The target is ribosome hibernation promoting factor from Alphaproteobacteria. Its binding site here is a protruding loop with neighbouring strands and loops, and the binder is an antibody Fv.

Target sequence: MEVTMAFRVSGRNLEVGEAMQERITERVRGATTKYFDGGFSGHATIGKDGFGYLTECVVHLDSGVTLEAEGMSADAYDSADKAADNIEKRLRRYKRKRTDHRDGRDKRTVS

Starting antibody: VH: QITLKESGPTLVKPTQTLTLTCTFSGFSFEQDGVGLSWIRQPPGKALEWLASISYRDRKRYNPSLKSRLTVTKDTSKNQVVLTMTNMDPVDTATYYCARIDFMKFDYWGQGTLVTVSS VL: DIQMTQSPSSLSTSVGDRVTITCRASQDISNYLAWYQQKPGKAPKLLIYDADKLESGVASRFSGSGSGTDFTFTISSLQPEDVATYFCQQHSGYPLTFGQGTKLEIK

The predicted pose of the binder on its target:
């Protein structure tokens, strides 16, 4: 709870219960704290779109980076889990990219 | 009431690009949480799903045909357009547009037979 | 890809008879299975979704059951207007796939 600054969960033409809101928020918080040292904010939206339930997540890291991902399933909880999984994949890629840039490309300043 | 109608050429030559238009009425992608799909049926054979498009321009394609398919929409005209490149005689089929709701097809157009002749 | 296999391929029976058609999925699809009726020269019509839920406006003689991989479609008392080809379709995952169909005729 200590790293979340403001993360909202809402429905697109449907009501989202507290259990779903907590599930998405905890999944996003867990993924963010695993790969990022700062706070975050953002939102998730859940709704129908013909393919099933669509959960869309937007995460704003304190670093100024914005990550977006989505998940879709016939089950609303599974759509939320998939969106969180995809946010985690983007966080992992973000961490890896920053590590590579710091370690590998600016070491050749002497000769 | 909900209606869907396919339009486009009924005869194309091999290698040509097929463009089909579905004109629909009586529903909204966003307000009703639905999309629109293209499904084909070769004469006497099973239905084959081709592509779907939904709210916010989300798209899904049959992976066996993905390189040949493009689906787009123009909500101001209540139209969805399918483009299929490099047509071959095996693509001869009745092409349907259908409304997709939770990955099932609750309303269908009448279909249009497209013949690809060498 | 989820393959759908229907049985039988064709069926001929009498008005008033109970008709049973089966559909098997190549992997677990929970209850995400739909049944369609297609009369000659017409588009398919959705009859049943989520394995056992009847679409609005569909006659009560049509029903469905099953979960996982094995599904059954039933017409409790065949009527003359039920002559058609019947298809199952999984609505669990992409690509969306159909069974090959069961042609139903009246003796």
């Amino acid at each position: 709870m200590e790293v979340t600054m403001a993360f909202r969960v809402s429905g697109r033409n449907l009501e989202v219960g507290e259990a779903m809101q907590e599930r998405i928020t905890e999944r996003v918080r867990g993924a963010t704290t695993k790969y990022f040292d700062g706070g975050f904010s953002g939102h998730a939206t859940i709704g129908k779109d013909g393919f099933g339930y669509l959960t869309e997540c937007v995460v704003h890291l304190d670093s100024g980076v914005t990550l977006e991902a989505e998940g879709m399933s016939a089950d609303a909880y599974d759509s939320a889990d998939k969106a969180a999984d995809n946010i985690e994949k983007r966080l992992r890629r973000y961490k890896r990219k920053r590590t590579d840039h710091r370690d590998g490309r600016d070491k050749r300043t002497v000769s | 009431q909900i209606t869907l109608k396919e339009s486009g050429p009924t005869l194309v030559k091999p290698t040509q690009t097929l463009t089909l238009t579905c004109t629909f009425s009586g529903f909204s992608f966003e307000q009703d949480g639905v999309g629109l799909s293209w499904i084909r049926q070769p004469p006497g054979k099973a239905l084959e799903w081709l592509a779907s498009i939904s709210y916010r321009d989300r798209k899904r394609y049959n992976p066996s045909l993905k390189s040949r398919l493009t689906v787009t929409k123009d909500t101001s005209k209540n139209q969805v357009v399918l483009t299929m490149t490099n047509m071959d005689p095996v693509d001869t089929a009745t092409y349907y547009c259908a409304r997709i709701d939770f990955m099932k097809f609750d309303y269908w157009g009448q279909g249009t037979l497209v013949t690809v002749s060498s | 890809d989820i393959q759908m296999t229907q049985s039988p391929s064709s069926l001929s029976t009498s008005v008033g008879d109970r008709v049973t058609i089966t559909c098997r999925a190549s992997q677990d699809i929970s209850n995400y299975l739909a049944w369609y009726q297609q009369k000659p020269g017409k588009a398919p019509k959705l009859l049943i979704y989520d394995a056992d839920k009847l679409e609005s406006g569909v006659a009560s003689r049509f029903s469905g059951s099953g979960s996982g991989t094995d599904f059954t479609f039933t017409i409790s008392s065949l009527q003359p207007e039920d002559v058609a080809t019947y298809f199952c379709q999984q609505h669990s995952g992409y690509p969306l796939t159909f069974g090959q169909g069961t042609k139903l005729e009246i003796k």

The loop runs from Asp49 through Gly50 and Phe51 to Gly52, with Lys48, Glu56 and Glu70 on strands. Antibody residues are marked heavy or light and numbered sequentially along each chain; unmarked residues are the target's. Every structure and outcome here is computed, not measured in an experiment. Each mutant is made from, and compared with, the working design, meaning the best so far.

## Mutant 1

Problem: What does the replacement heavy F102G do in CDR-H3?

Solution: Predicted binding is weaker. Heavy Phe102 rests against Lys48, Gly52 and Tyr53 and shares a backbone hydrogen bond with Gly50. The mutant cannot be placed reliably; glycine probably sacrifices that packing and loosens the loop.

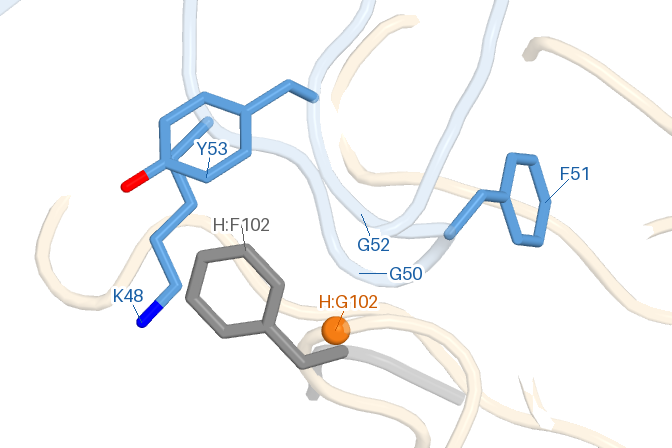
Heavy F102G near target Lys48, Gly52 and Tyr53, with the old side chain gray, the new orange and target residues blue. These views use one predicted model apiece and draw its polar contacts as dashes; the description keeps to bonds found in a majority of the models.

## Mutant 2

Problem: How do heavy G33D and heavy R60F fare together?

Solution: Predicted binding is essentially unchanged. Heavy residue 33 trades its backbone hydrogen bond with Gly50 for one with Lys48. Heavy Phe60 keeps the contact with Phe51 and adds Met72. Gains and losses may cancel, and neither replacement is kept.

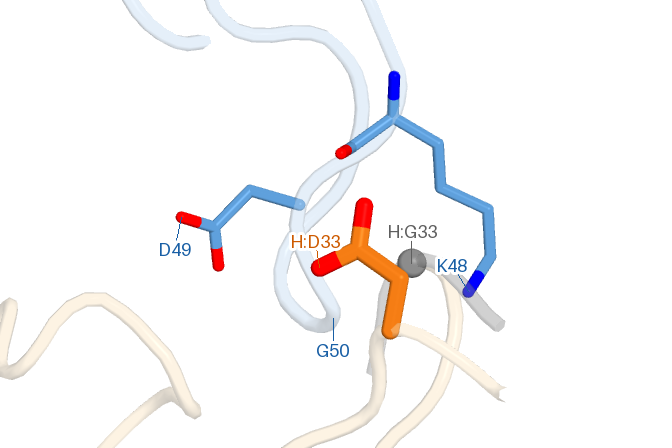
Heavy G33D near target Lys48, Asp49 and Gly50.

## Mutant 3

Problem: What follows from heavy D101E?

Solution: The mutant is predicted to bind worse. Heavy Asp101 forms a salt bridge with Lys48. Glutamate keeps the charge yet gives no dependable complex, suggesting that side-chain length matters too.

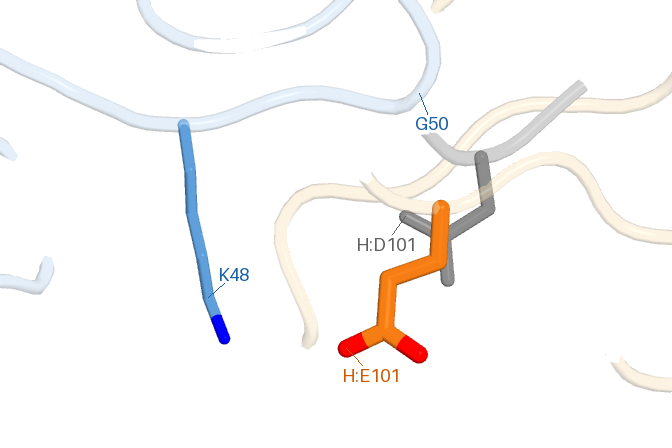
Heavy D101E beside target Lys48 and Gly50.

## Mutant 4

Problem: What happens with heavy D32Q plus heavy R58Y?

Solution: Predicted binding is reduced. Heavy Asp32 only grazes Lys48, whereas heavy Arg58 lies against Leu54 and forms salt bridges with Glu56 and Glu70. Losing those bridges is a plausible cause, but the replacements come together and the mutant's placement is uncertain.

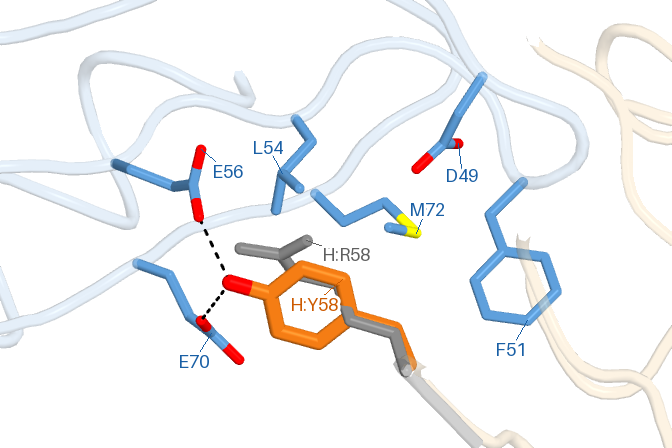
Heavy R58Y near target Leu54, Glu56 and Glu70.

## Mutant 5

Problem: How does heavy I100Y affect the interface?

Solution: Predicted binding is weaker. Heavy Ile100 sits against Gly50 and Phe51. No reliable arrangement emerges with tyrosine, whose larger ring may crowd the tip of the target loop.

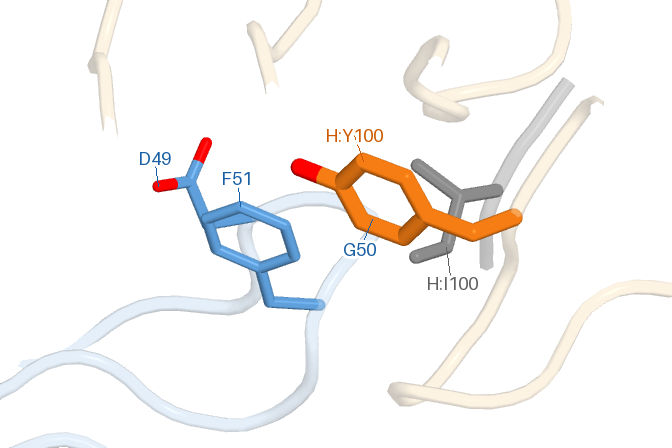
Heavy I100Y beside target Gly50 and Phe51.

## Mutant 6

Problem: What does heavy R58N do?

Solution: It is predicted to bind worse. Short, neutral asparagine cannot reproduce the salt bridges to Glu56 and Glu70, and the modelled complex is uncertain. Together with mutant 4, this suggests that the acidic patch wants a positive partner.

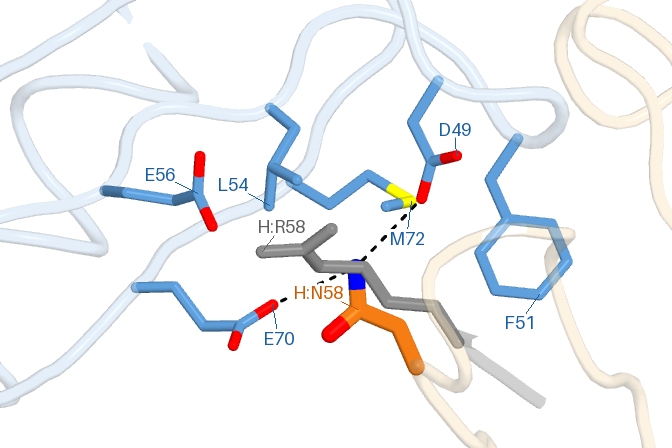
Heavy R58N near target Leu54, Glu56 and Glu70.

## Mutant 7

Problem: What comes of heavy Y55D in CDR-H2?

Solution: Predicted binding stays about level. Heavy Tyr55 leans on Arg12, while aspartate merely brushes Asp49, so the ring's contact appears dispensable. The starting antibody remains the working design.

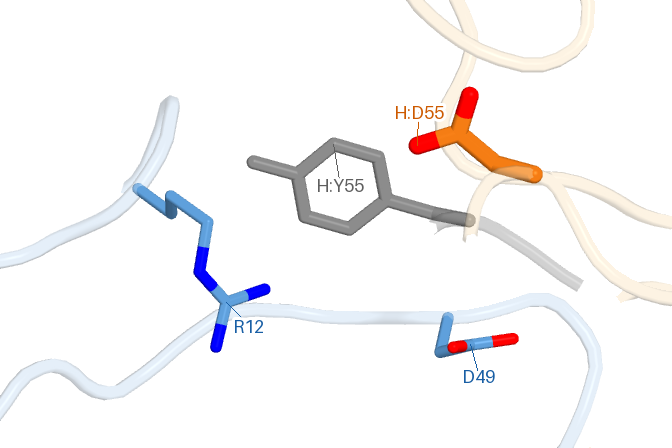
Heavy Y55D with target Arg12 and Asp49.

## Mutant 8

Problem: How does heavy F102L fare?

Solution: Predicted binding is improved, and this becomes the working design. Leucine retains the packing against Lys48, Gly52 and Tyr53 and the backbone bond to Gly50. Nearby contacts shift, with heavy Met103 reaching Ala74. A smaller hydrophobic group may fit more easily while preserving packing that glycine cannot supply.

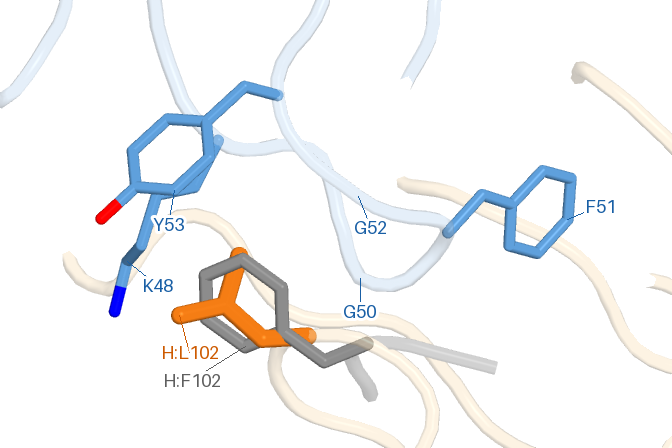
Heavy F102L near target Lys48, Gly52 and Tyr53.

## Mutant 9

Problem: What is the effect of light Y94F in CDR-L3?

Solution: Predicted binding is stronger, so the replacement is kept. The ring still meets Phe51, although the hydrogen bond to that residue's backbone disappears. Heavy Ile100 regains contact with Phe51, and heavy Arg58 reaches Met72. Nonpolar packing seems more valuable here than the hydroxyl.

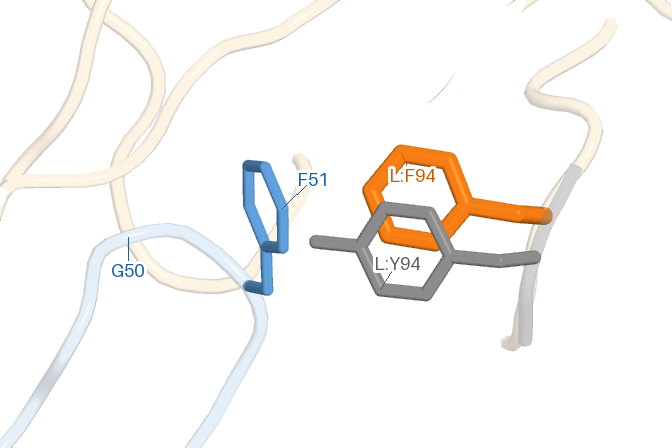
Light Y94F beside target Gly50 and Phe51.

## Mutant 10

Problem: What do light Y32L and light H91K do together?

Solution: Predicted binding is about the same, and neither is adopted. Light Leu32 touches Ala74 as tyrosine does. Light His91 hardly reaches Ala74 and lysine finds no lasting partner, so little seems at stake.

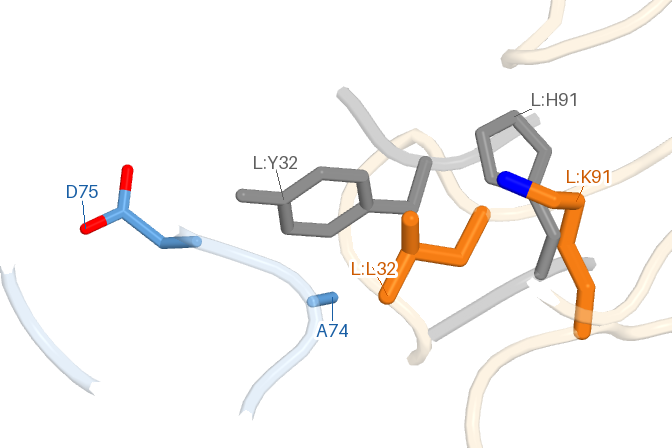
Light Y32L and light H91K near target Ala74 and Asp75.

## Mutant 11

Problem: What happens with light S92M?

Solution: Predicted binding is effectively unchanged, and serine stays. It has no consistent target contact, and methionine only skims Ala74, probably burying too little surface to matter.

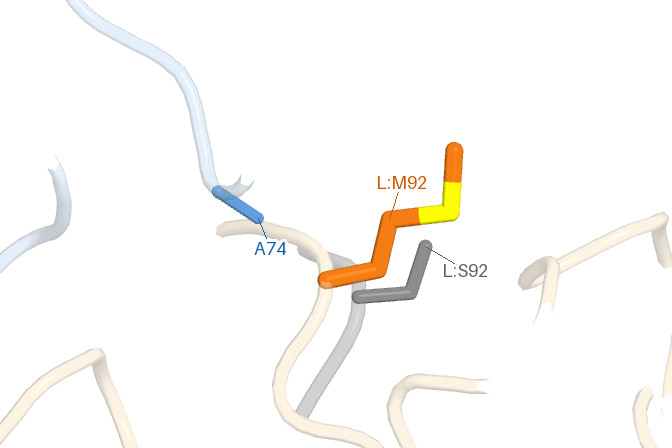
Light S92M near target Ala74.

## Mutant 12

Problem: How does heavy L102T with light Y32F compare?

Solution: The pair is predicted to bind about equally well and is not retained. Heavy Thr102 keeps its contacts with Gly50 and Gly52 but exchanges Lys48 and Tyr53 for Ala74. Light Phe32 keeps Ala74 and adds Asp75. One change could be offsetting the other.

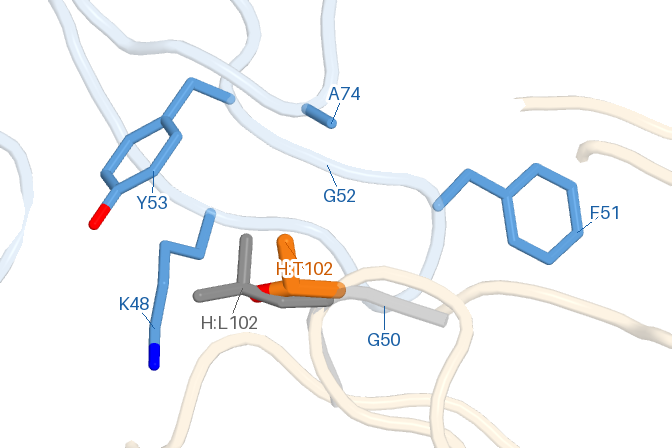
Heavy L102T among target Lys48, Gly52, Tyr53 and Ala74.

## Mutant 13

Problem: What does heavy S54K do in CDR-H2?

Solution: Predicted binding is much weaker. Heavy Ser54 nestles against Asp49 and Phe51. Lysine might seem a natural partner for Asp49, but it yields no trustworthy complex, perhaps because it is too long for the space.

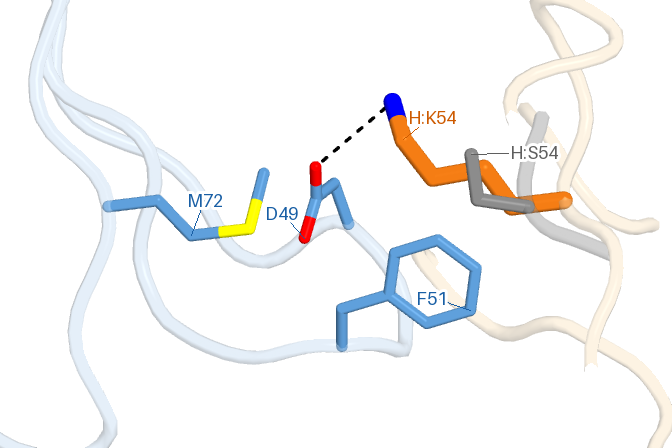
Heavy S54K near target Asp49, Phe51 and Met72.

## Mutant 14

Problem: What follows from heavy G35R in CDR-H1?

Solution: Predicted binding is sharply reduced. Heavy Gly35 makes only glancing contact with Asp49 and Gly50, and the mutant has no clear placement. Arginine probably fills room that the target loop needs.

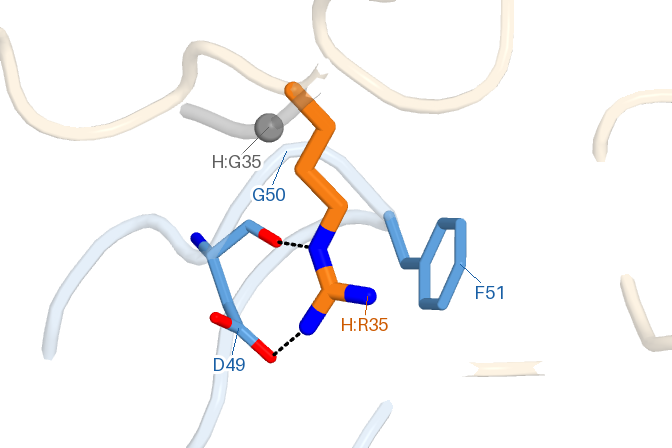
Heavy G35R beside target Asp49, Gly50 and Phe51.

## Mutant 15

Problem: How does heavy R60A fare?

Solution: Predicted binding holds roughly steady, and arginine stays. Alanine still touches Phe51, suggesting that neither length nor charge is essential at this position.

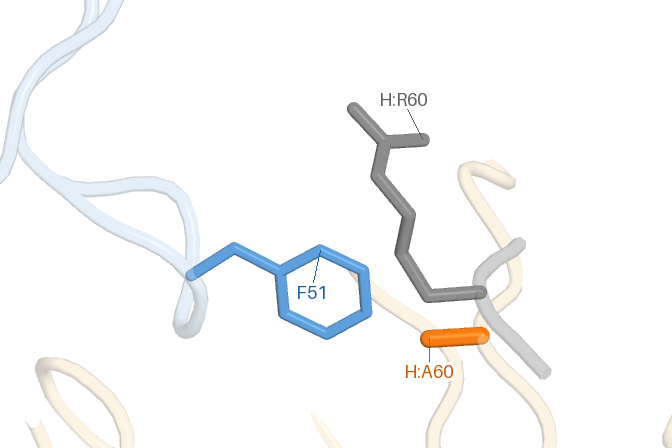
Heavy R60A beside target Phe51.

## Mutant 16

Problem: What is the effect of heavy M103G?

Solution: The mutant is predicted to bind better and becomes the working design. Glycine gives up methionine's packing against Phe51 and Ala74 but keeps the backbone bond to Gly50. Heavy Ser54 gains a hydrogen bond to Asp49, and light Tyr32 reaches Asp75. Removing bulk may let the surrounding residues settle closer.

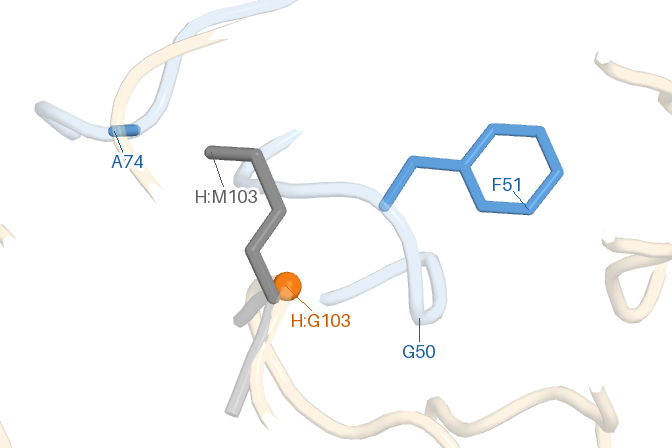
Heavy M103G near target Gly50, Phe51 and Ala74.

## Mutant 17

Problem: What comes of combining heavy S54N and heavy R56K?

Solution: Predicted binding is stronger, and both are carried forward. Heavy Asn54 hydrogen-bonds to Asp49 as serine does, and also to its backbone. Heavy Lys56 keeps the salt bridge with Glu56, adds packing against Leu54 and avoids arginine's close approach to the positive Arg12. Extra bonding or less repulsion could help, but neither replacement is tested alone.

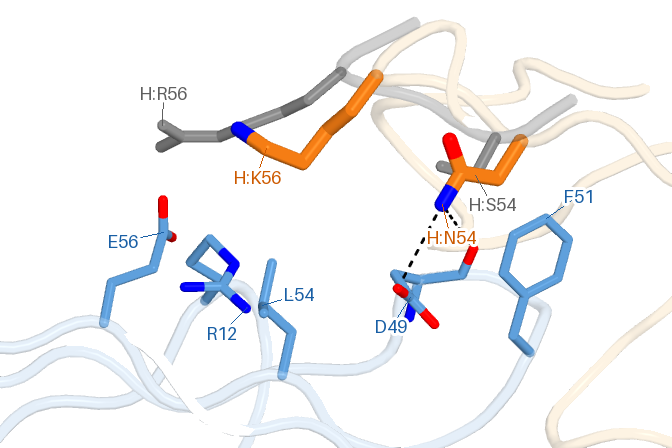
Heavy S54N and heavy R56K with target Arg12, Asp49, Leu54 and Glu56.

## Mutant 18

Problem: What happens with heavy G103L plus light Y32H?

Solution: Predicted binding is reduced, so both are dropped. Heavy Leu103 keeps the Gly50 bond and touches Phe51. Light His32 scarcely reaches Ala74 and loses tyrosine's packing and hydrogen bond with Asp75. Renewed bulk, the lost contacts or both could be responsible.

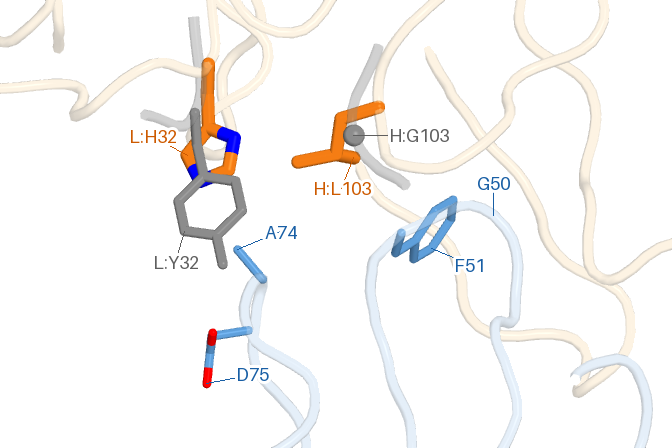
Heavy G103L and light Y32H near target Gly50, Phe51, Ala74 and Asp75.

## What the target wants

The best design overall is mutant 17, carrying heavy S54N, R56K, F102L and M103G with light Y94F. It is predicted to bind far better than the start, through a confidently modelled interface.

Final antibody: VH: QITLKESGPTLVKPTQTLTLTCTFSGFSFEQDGVGLSWIRQPPGKALEWLASINYKDRKRYNPSLKSRLTVTKDTSKNQVVLTMTNMDPVDTATYYCARIDLGKFDYWGQGTLVTVSS VL: DIQMTQSPSSLSTSVGDRVTITCRASQDISNYLAWYQQKPGKAPKLLIYDADKLESGVASRFSGSGSGTDFTFTISSLQPEDVATYFCQQHSGFPLTFGQGTKLEIK

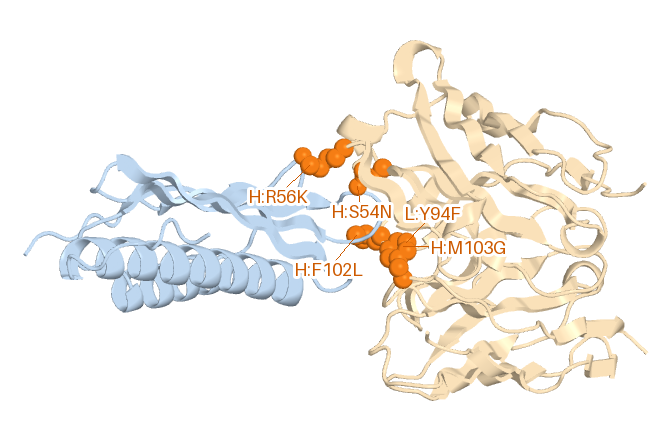
The final complex, with the target pale blue, the antibody pale orange and side chains that differ from the start as orange spheres.

The predictions favor a close, uncrowded fit around the target loop. Heavy Gly33, Leu102 and Gly103 hold Gly50 through backbone hydrogen bonds, while heavy Ile100, heavy Leu102 and light Phe94 supply nonpolar packing. Moderate size suits heavy position 102, and glycine suits heavy positions 35 and 103.

Around this core, they favor matched polar partners: heavy Asp101 for Lys48, heavy Arg58 for Glu70 and, as a pair, heavy Asn54 for Asp49 and heavy Lys56 for Glu56. Light Tyr32 covers Ala74 and Asp75, though its contribution is never isolated. Heavy positions 55 and 60 and light position 92 appear tolerant.

The predictions argue against long, positive side chains at heavy positions 35 and 54 above all. They also disfavor a large ring at heavy 100, a longer acid at heavy 101, no side chain at heavy 102 and loss of the charge at heavy 58.